# Fitting a helical minibinder to a charged and aromatic sheet

A sheet that exposes aromatic rings among charged side chains poses a mixed chemical problem: a binder must cover the rings without burying the charges unpaired. Such a site, on a DUF3127 domain-containing protein from Bacteroides gallinaceum, was the target for a helical minibinder of 93 residues.

Target sequence: MSFEIGGKIIAVLDKRNGISASTNTPWSVQQYVIETHEQYPKKLCFDVFGEDKINQFNIQIGEELTVYFDINAREYQGRWYNSFRAWKVERTTSQPSIPAQPVIDDEKDELDILFGSSEEEPPF

Starting binder: SNETAEDIFDAFYELFFLVERRFKEEGPSEELIRQGEQRFEEWVARAERWLAENAGRMSDDEIEDFLYQMGRAVAIFGNLMDQIARALAALLQ

A model of the two together, with the target as the first chain:
Amino acid sequence: MSFEIGGKIIAVLDKRNGISASTNTPWSVQQYVIETHEQYPKKLCFDVFGEDKINQFNIQIGEELTVYFDINAREYQGRWYNSFRAWKVERTTSQPSIPAQPVIDDEKDELDILFGSSEEEPPF
Amino acid sequence: SNETAEDIFDAFYELFFLVERRFKEEGPSEELIRQGEQRFEEWVARAERWLAENAGRMSDDEIEDFLYQMGRAVAIFGNLMDQIARALAALLQ
Repeated sequence: MSFEIGGKIIAVLDKRNGISASTNTPWSVQQYVIETHEQYPKKLCFDVFGEDKINQFNIQIGEELTVYFDINAREYQGRWYNSFRAWKVERTTSQPSIPAQPVIDDEKDELDILFGSSEEEPPF
Repeated sequence: SNETAEDIFDAFYELFFLVERRFKEEGPSEELIRQGEQRFEEWVARAERWLAENAGRMSDDEIEDFLYQMGRAVAIFGNLMDQIARALAALLQ
């Protein structure tokens, strides 16, 4: 099951590190807070686990991201503790950089969504 | 022993709830910080010992999940300790 949230990174919490002596495996975790752009913004504190993923995701305060995460919960004495672990991020403001090419023929209007075959509404 | 991974993390949340409740009822103090940190170090050692005893019977995914849950425990307990320390500093000013 896939969960996702889009918004602005408003906090980068302290990175925590260790080495498991029993497995001789280094571990790292860092928590972040993302805030949505809805009329009543929502905040999610999520985890990134593993040095490679923390470095690969390279999440900075102020970035606009879509975060893909798993959810879980643990109960203790009637109290529930949620966890949100990110496994993928995408930049919502990034665009692929493709050199402009002269169009020998006109670009077709196939990007034109008004042909009635489009289910999406114009974002205006 | 018949201790499970669930028992290990139950013990963490027991410690977390105890420190959180003491903070709310008694306020911040150096003693609460010291005792919390000592008990947390003991919990980490317990979790590492459990993992050493059980890792040979666990899949790689189970070991990774255990390490994730440990790391998460370090993060959330550290956040609580930081909150108590900030409250203590504000009180002493």

All structures and outcomes here came from computation, and no affinity was measured. Each variant was made from the working design, the best binder so far, and compared with it. Mutated positions always belong to the binder.

## The central helix and its neighbors

The first variant changed G to A at position 71 in helix 3, where glycine had only grazed target W27 and V29. The mutation was predicted to be helpful and entered the working design. Alanine rested against target W27, V29 and F49, while binder F17 gained contact with target Y76 and Y81. The methyl group probably filled a small hydrophobic gap, and alanine also favors helices.

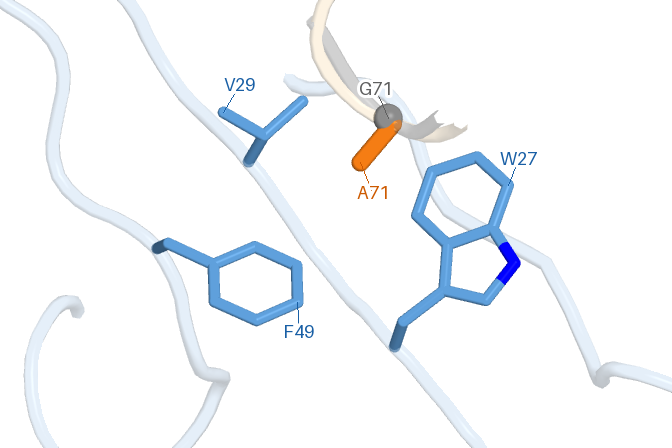
G to A at position 71, with the old side chain gray, the new one orange, and target W27, V29 and F49 blue. Each close-up shows one of several predicted models, with close polar atoms joined by dashes; the text follows the consensus of the predictions, so the two can differ.

The next variant combined E to F at position 6, D to E at 10, A to F at 71 and R to S at 72. Binder E6 and D10 had engaged target R74, A71 had occupied the hydrophobic patch, and R72 had paired with target D47. The set was predicted to be very harmful, and the binder could not be placed reliably. Crowding at 71 and a lost salt bridge at 72 were plausible causes, though neither was isolated.

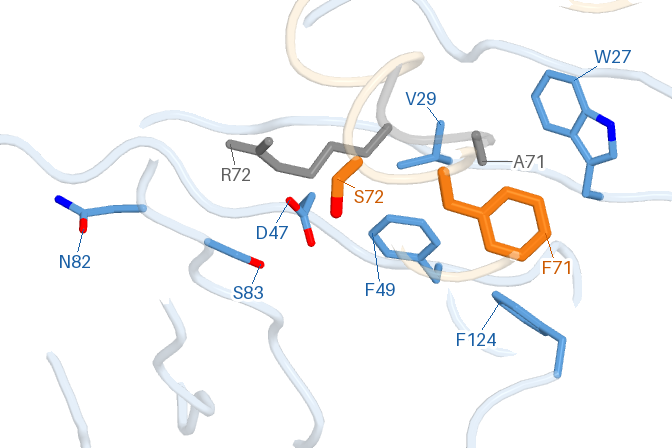
A to F at position 71 and R to S at 72, with target W27, V29, D47 and F49.

Another changed E to N at position 48, L to N at 51 and N to E at 79. Binder E48 had hydrogen-bonded to target S20 through S22, L51 had touched target T23, and N79 had bonded to target R16 and Q31. These mutations were predicted to be harmless but offered no gain and were not kept. N48 met target A21, N51 bonded to target S22, and E79 paired with target R16 near the like-charged D14. Gains and losses may have cancelled.

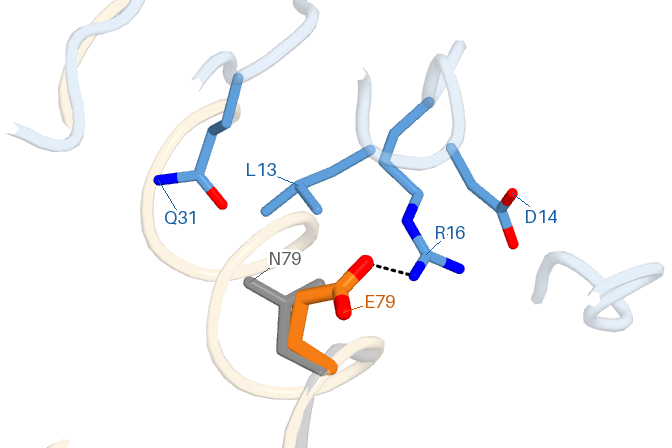
N to E at position 79, with target L13, D14, R16 and Q31.

L to F at position 67 replaced a leucine lying against target T25. The prediction was that this was harmful. The ring reached target S20 and T23 as well, but binder A52 lost target S22, suggesting that the added bulk disturbed the fit of that loop.

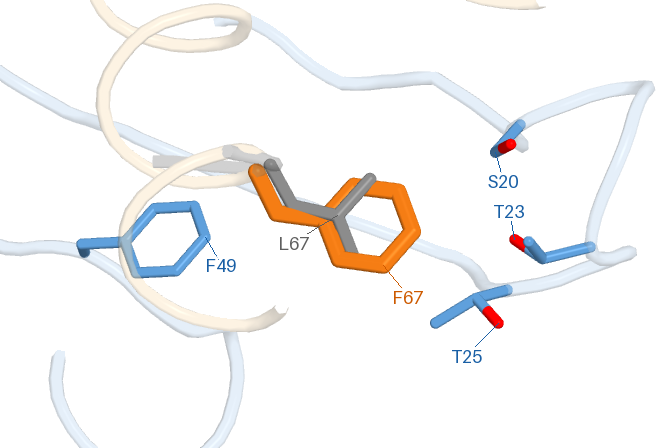
L to F at position 67, near target S20, T23, T25 and F49.

## The tyrosine edge, the serine loop and the patch between

Y to G at position 13 removed a helix 1 ring that had lain against target R74, Y76 and Y81. This was predicted to be severely harmful. Glycine held no lasting contact, the binder moved, and binder D10 lost its salt bridge to target R74. The tyrosine probably anchored this edge, and glycine may also have loosened the helix.

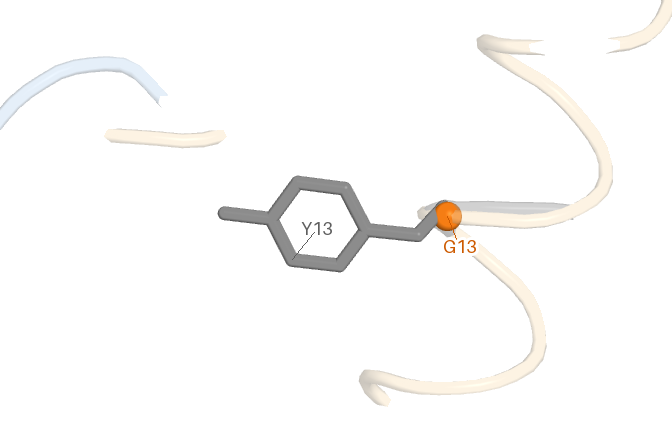
Y to G at position 13 of the binder.

D to E at position 10 came with A to V at 52, L to F at 67 and I to L at 76. The old residues had touched target R74 and Y76, S22, T25 and, faintly, Q31, respectively. Together the mutations were predicted to be very harmful. E10 kept target Y76 but lost the salt bridge, F67 moved onto target S20 and T23, and binder Y13 left target R74. F67, already unfavorable alone, probably contributed.

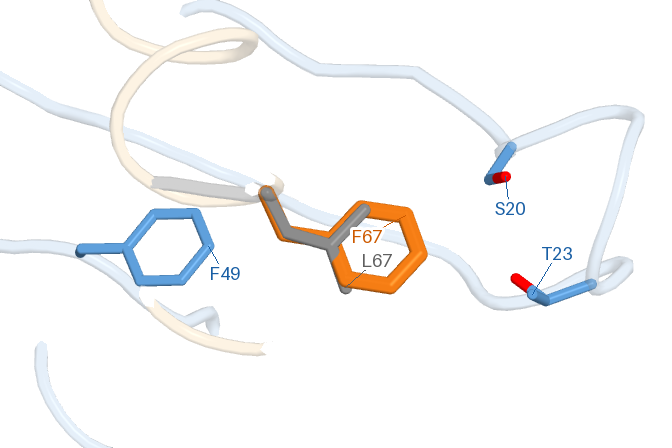
L to F at position 67, beside target S20, T23 and F49.

Next came E to M at position 6, E to H at 48 and E to Y at 64. These glutamates had engaged the target's R74, serine loop and R85, respectively. Replacing them was predicted to be highly harmful. M6 only brushed target R74, H48 leaned on target S20, and Y64 lay against target F49 and R85. Simple contact apparently could not replace the lost hydrogen bonds and salt bridge.

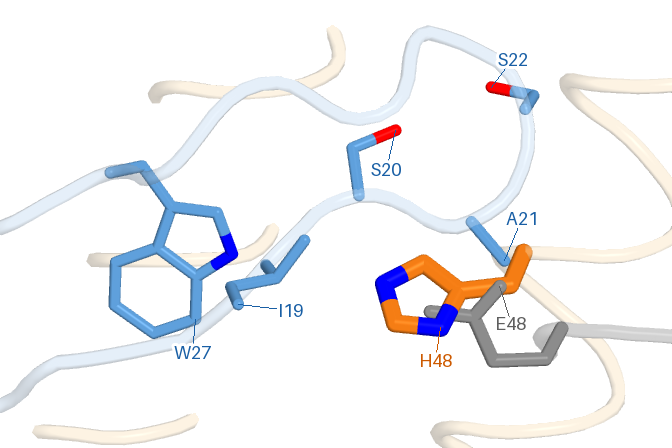
E to H at position 48, with target S20, A21 and S22.

A to M at position 71 lengthened the side chain facing target W27, V29 and F49. The change was predicted to be very harmful. Methionine kept those partners and reached target R16, but the binder was displaced and its V74 lost target W27. The space seemed to suit a methyl group and little more.

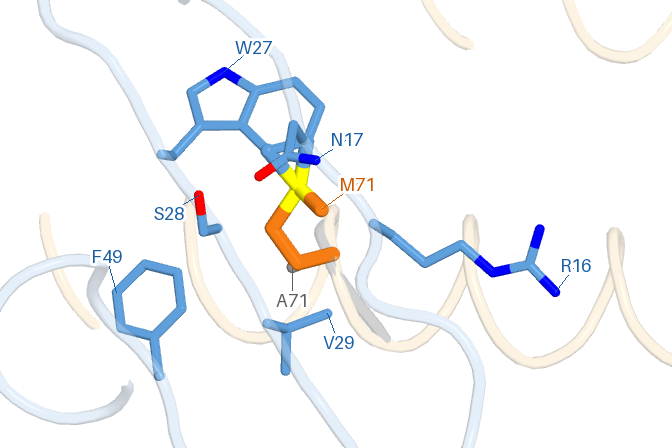
A to M at position 71, among target R16, W27, V29 and F49.

The glutamates facing the target's R74, serine loop and R85 changed again: E to R at position 6, E to S at 48 and E to H at 64. This combination was predicted to be harmful. In the repositioned binder, R6 paired with target E75 and H64 hydrogen-bonded to target R85, while S48 scarcely reached target A21. The new bonds apparently fell short of the old ones.

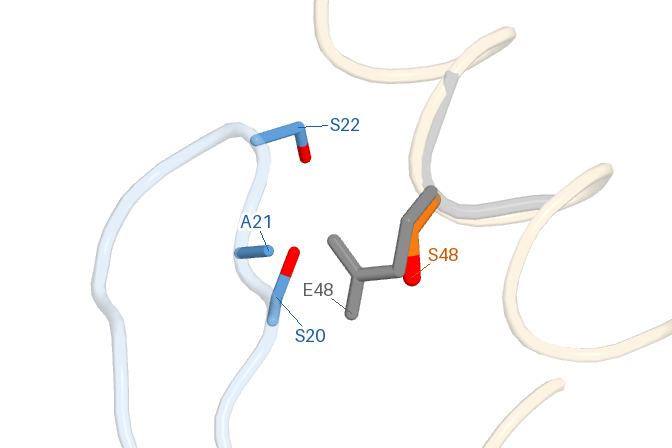
E to S at position 48, near target S20, A21 and S22.

E to T at position 14 altered a residue that had only skimmed target Y76. Predicted to be harmless, with no real change, it was not carried forward. Threonine bonded to target Q77 and the binder resettled, its E6, D10 and Y13 losing target R74 as its Q69 gained that contact. This arginine seemed able to accept different partners.

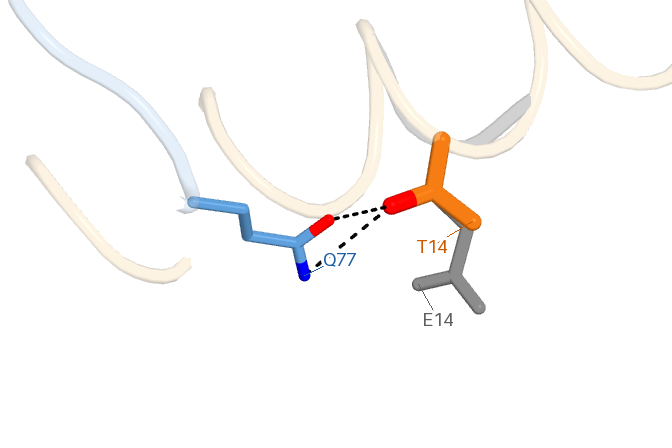
E to T at position 14, beside target Q77.

## Polar contacts around the hydrophobic patch

One variant joined D to N at position 10, E to D at 48, L to F at 51 and R to K at 72. Binder D10 and R72 had formed salt bridges with target R74 and D47, while E48 and L51 had met the serine loop. The result was predicted to be harmful. D48 and F51 still held the loop, but N10 lost its salt bridge, and K72 kept target D47 while losing N82 and S83. Either loss could have mattered.

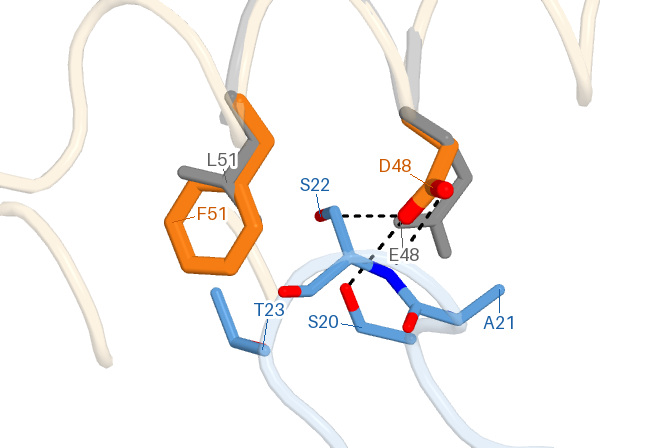
E to D at position 48 and L to F at 51, with target S20 through T23.

Another combined E to R at position 48, L to Y at 51, L to Q at 67 and V to F at 74. The first three had contacted the target between S20 and T25, and the valine had touched target R16 and W27. A strongly harmful effect was predicted. R48 bonded to the backbone of target I19, Y51 hardly met target S22, Q67 turned to target F49, and F74 kept only target W27. A poorer fit around the loop was one likely cause.

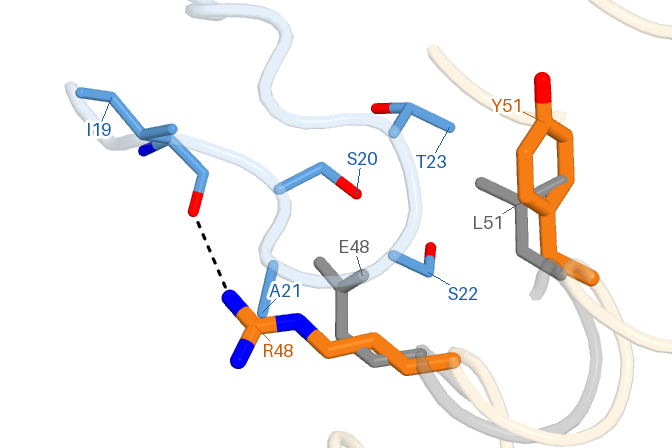
E to R at position 48 and L to Y at 51, with target I19 through T23.

R to P at position 72 replaced the arginine that had contacted target D47, S83 and the backbone of N82. It was predicted to be very harmful, and no dependable arrangement of the complex emerged. Proline cannot form the salt bridge and, lacking a backbone NH, probably distorted helix 3.

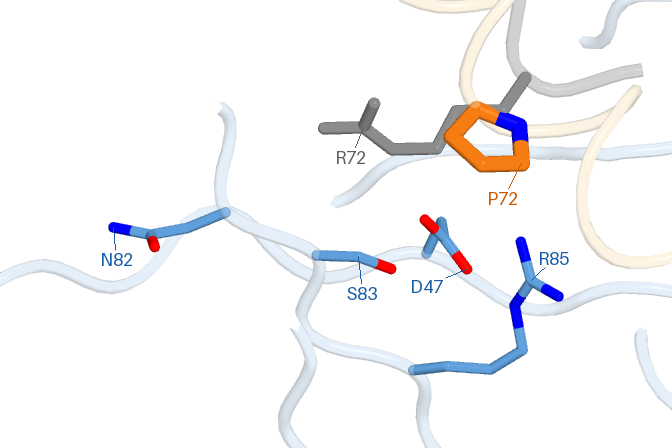
R to P at position 72, with target D47, N82, S83 and R85.

E to D at position 64 shortened an acid that had touched target F49 and paired with target R85. This was predicted to be harmless, and the working design stayed as it was. Aspartate lost the ring contact but kept the salt bridge, so charge seemed to matter more than length.

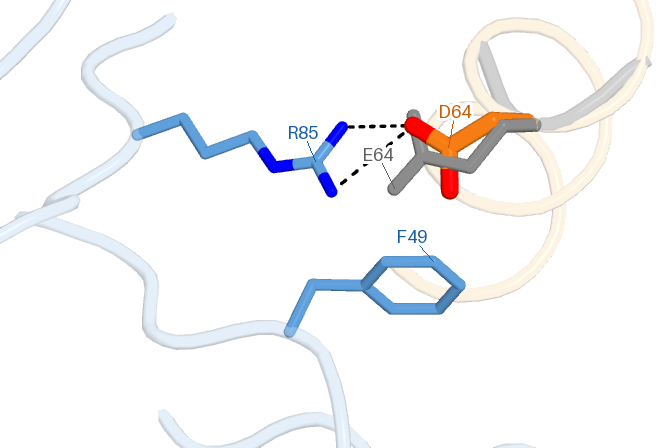
E to D at position 64, with target F49 and R85.

I to R at position 76 put a charge where isoleucine had lightly brushed target Q31. The mutation was predicted to be harmful. Arginine gained contact with target Y81, so the contacts did not explain the decline.

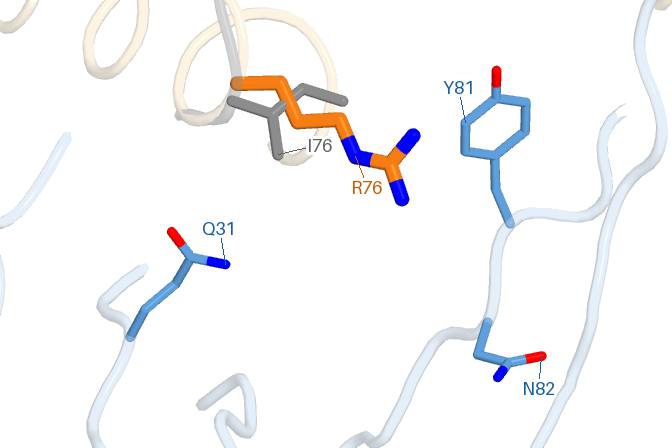
I to R at position 76, near target Q31, Y81 and N82.

D to L at position 10 was combined with E to Y at 48, L to K at 67 and N to S at 79. The old partners had included target R74, the serine loop, T25, and R16 with Q31, respectively. The variant was predicted to be severely harmful. The binder moved, L10 lay against target Y76 and Q77, and the other three made only glancing contacts. Losing polar bonds in several regions at once probably left too little to hold it in place.

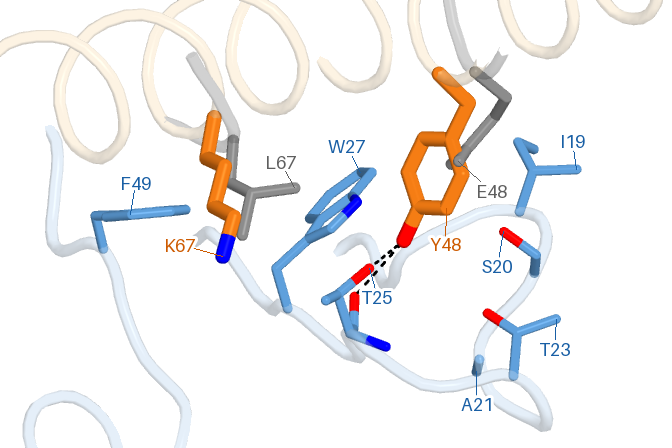
E to Y at position 48 and L to K at 67, with target S20, T25, W27 and F49.

## Both flanks of the sheet

The next mutations were F to E at position 17, E to K at 37 and V to A at 74. Binder F17 had touched target Y76, R79 and Y81, E37 had lacked a lasting partner, and V74 had touched target R16 and W27. The combination was predicted to be helpful and became the working design. E17 kept target Y76 and hydrogen-bonded to Y81, A74 kept target W27, and K37 stayed out of contact. Binder F16 and A75 gained target Y81 and Q31, respectively, although binder D10 lost its salt bridge. The new hydrogen bond and a closer fit of helix 3 may have contributed, but no mutation was isolated.

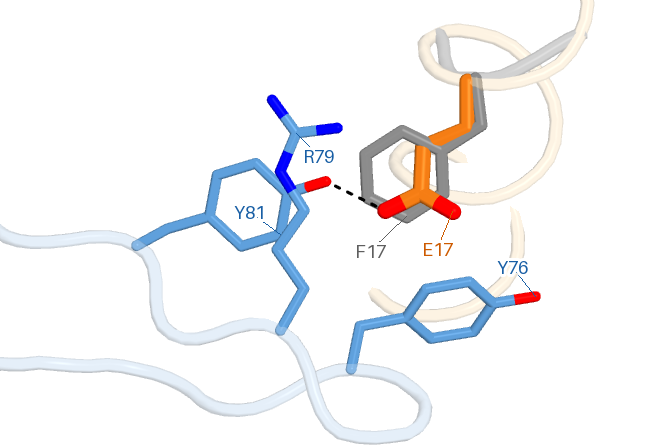
F to E at position 17, with target Y76, R79 and Y81.

Then came Q to E at position 35, V to Q at 44, E to N at 48 and R to H at 72. The first two had lacked stable target contacts, E48 had met target S20 and S22, and R72 had engaged target D47, N82 and S83. Predicted to be helpful, all four were carried forward. H72 hydrogen-bonded to target D47 and still touched S83, N48 rested on target A21, Q44 grazed target W27, and E35 remained uninvolved. Binder Q69 also gained a hydrogen bond to target R74. A salt bridge at 72 thus seemed dispensable, though the source of the gain was unclear.

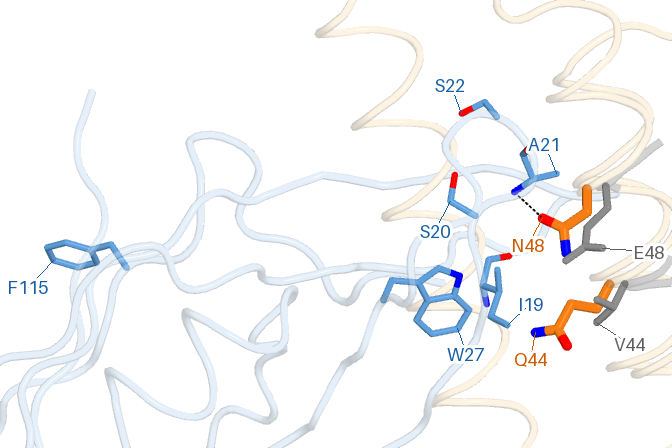
E to N at position 48 and V to Q at 44, with target S20, A21, S22 and W27.

On this background, E to D at position 64 again shortened the partner of target R85. The prediction was harmless, with no real change, and glutamate was retained. Aspartate preserved the salt bridge while binder L67 gained target F49, again suggesting that either acid sufficed.

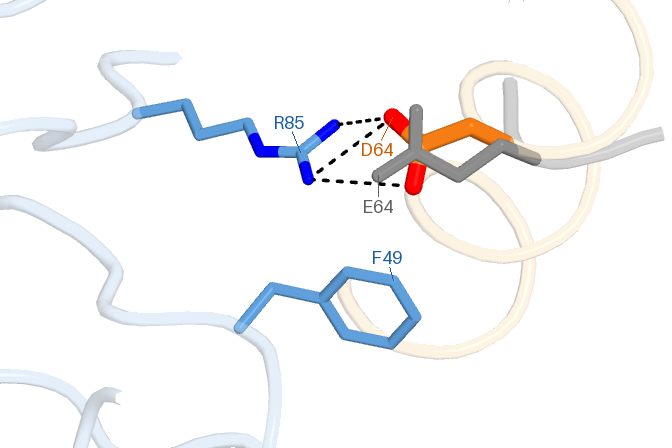
E to D at position 64, beside target F49 and R85.

## The interface as a whole

The best design carried E17, E35, K37, Q44, N48, A71, H72 and A74. It was predicted to be far better than the start, with a confidently modelled interface.

Final binder: SNETAEDIFDAFYELFELVERRFKEEGPSEELIREGKQRFEEWQARANRWLAENAGRMSDDEIEDFLYQMAHAAAIFGNLMDQIARALAALLQ

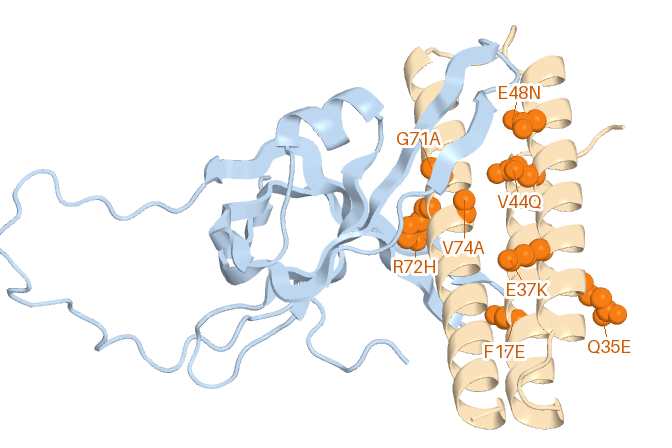
The final complex, with the target pale blue, the binder pale orange, and side chains that differ from the start as orange spheres.

At the center, the predictions favored alanine at binder position 71, against target W27, V29 and F49, over either glycine or methionine. The best design also had a small residue at 74. Around this patch it offered Y68 and a hydrogen-bond donor at 72 to target D47, an acid at 64 to target R85, and N79 and D82 to target R16, although binder Y68 and D82 were never varied.

On the flanks, the predictions favored keeping the aromatic binder Y13 against target Y76 and Y81. Glutamate at 17 and a compact asparagine at 48 appeared in favorable combinations. The predictions disfavored added bulk at 67 or 71, glycine at 13, proline at 72, arginine at 76, and most variants that removed several polar contacts together.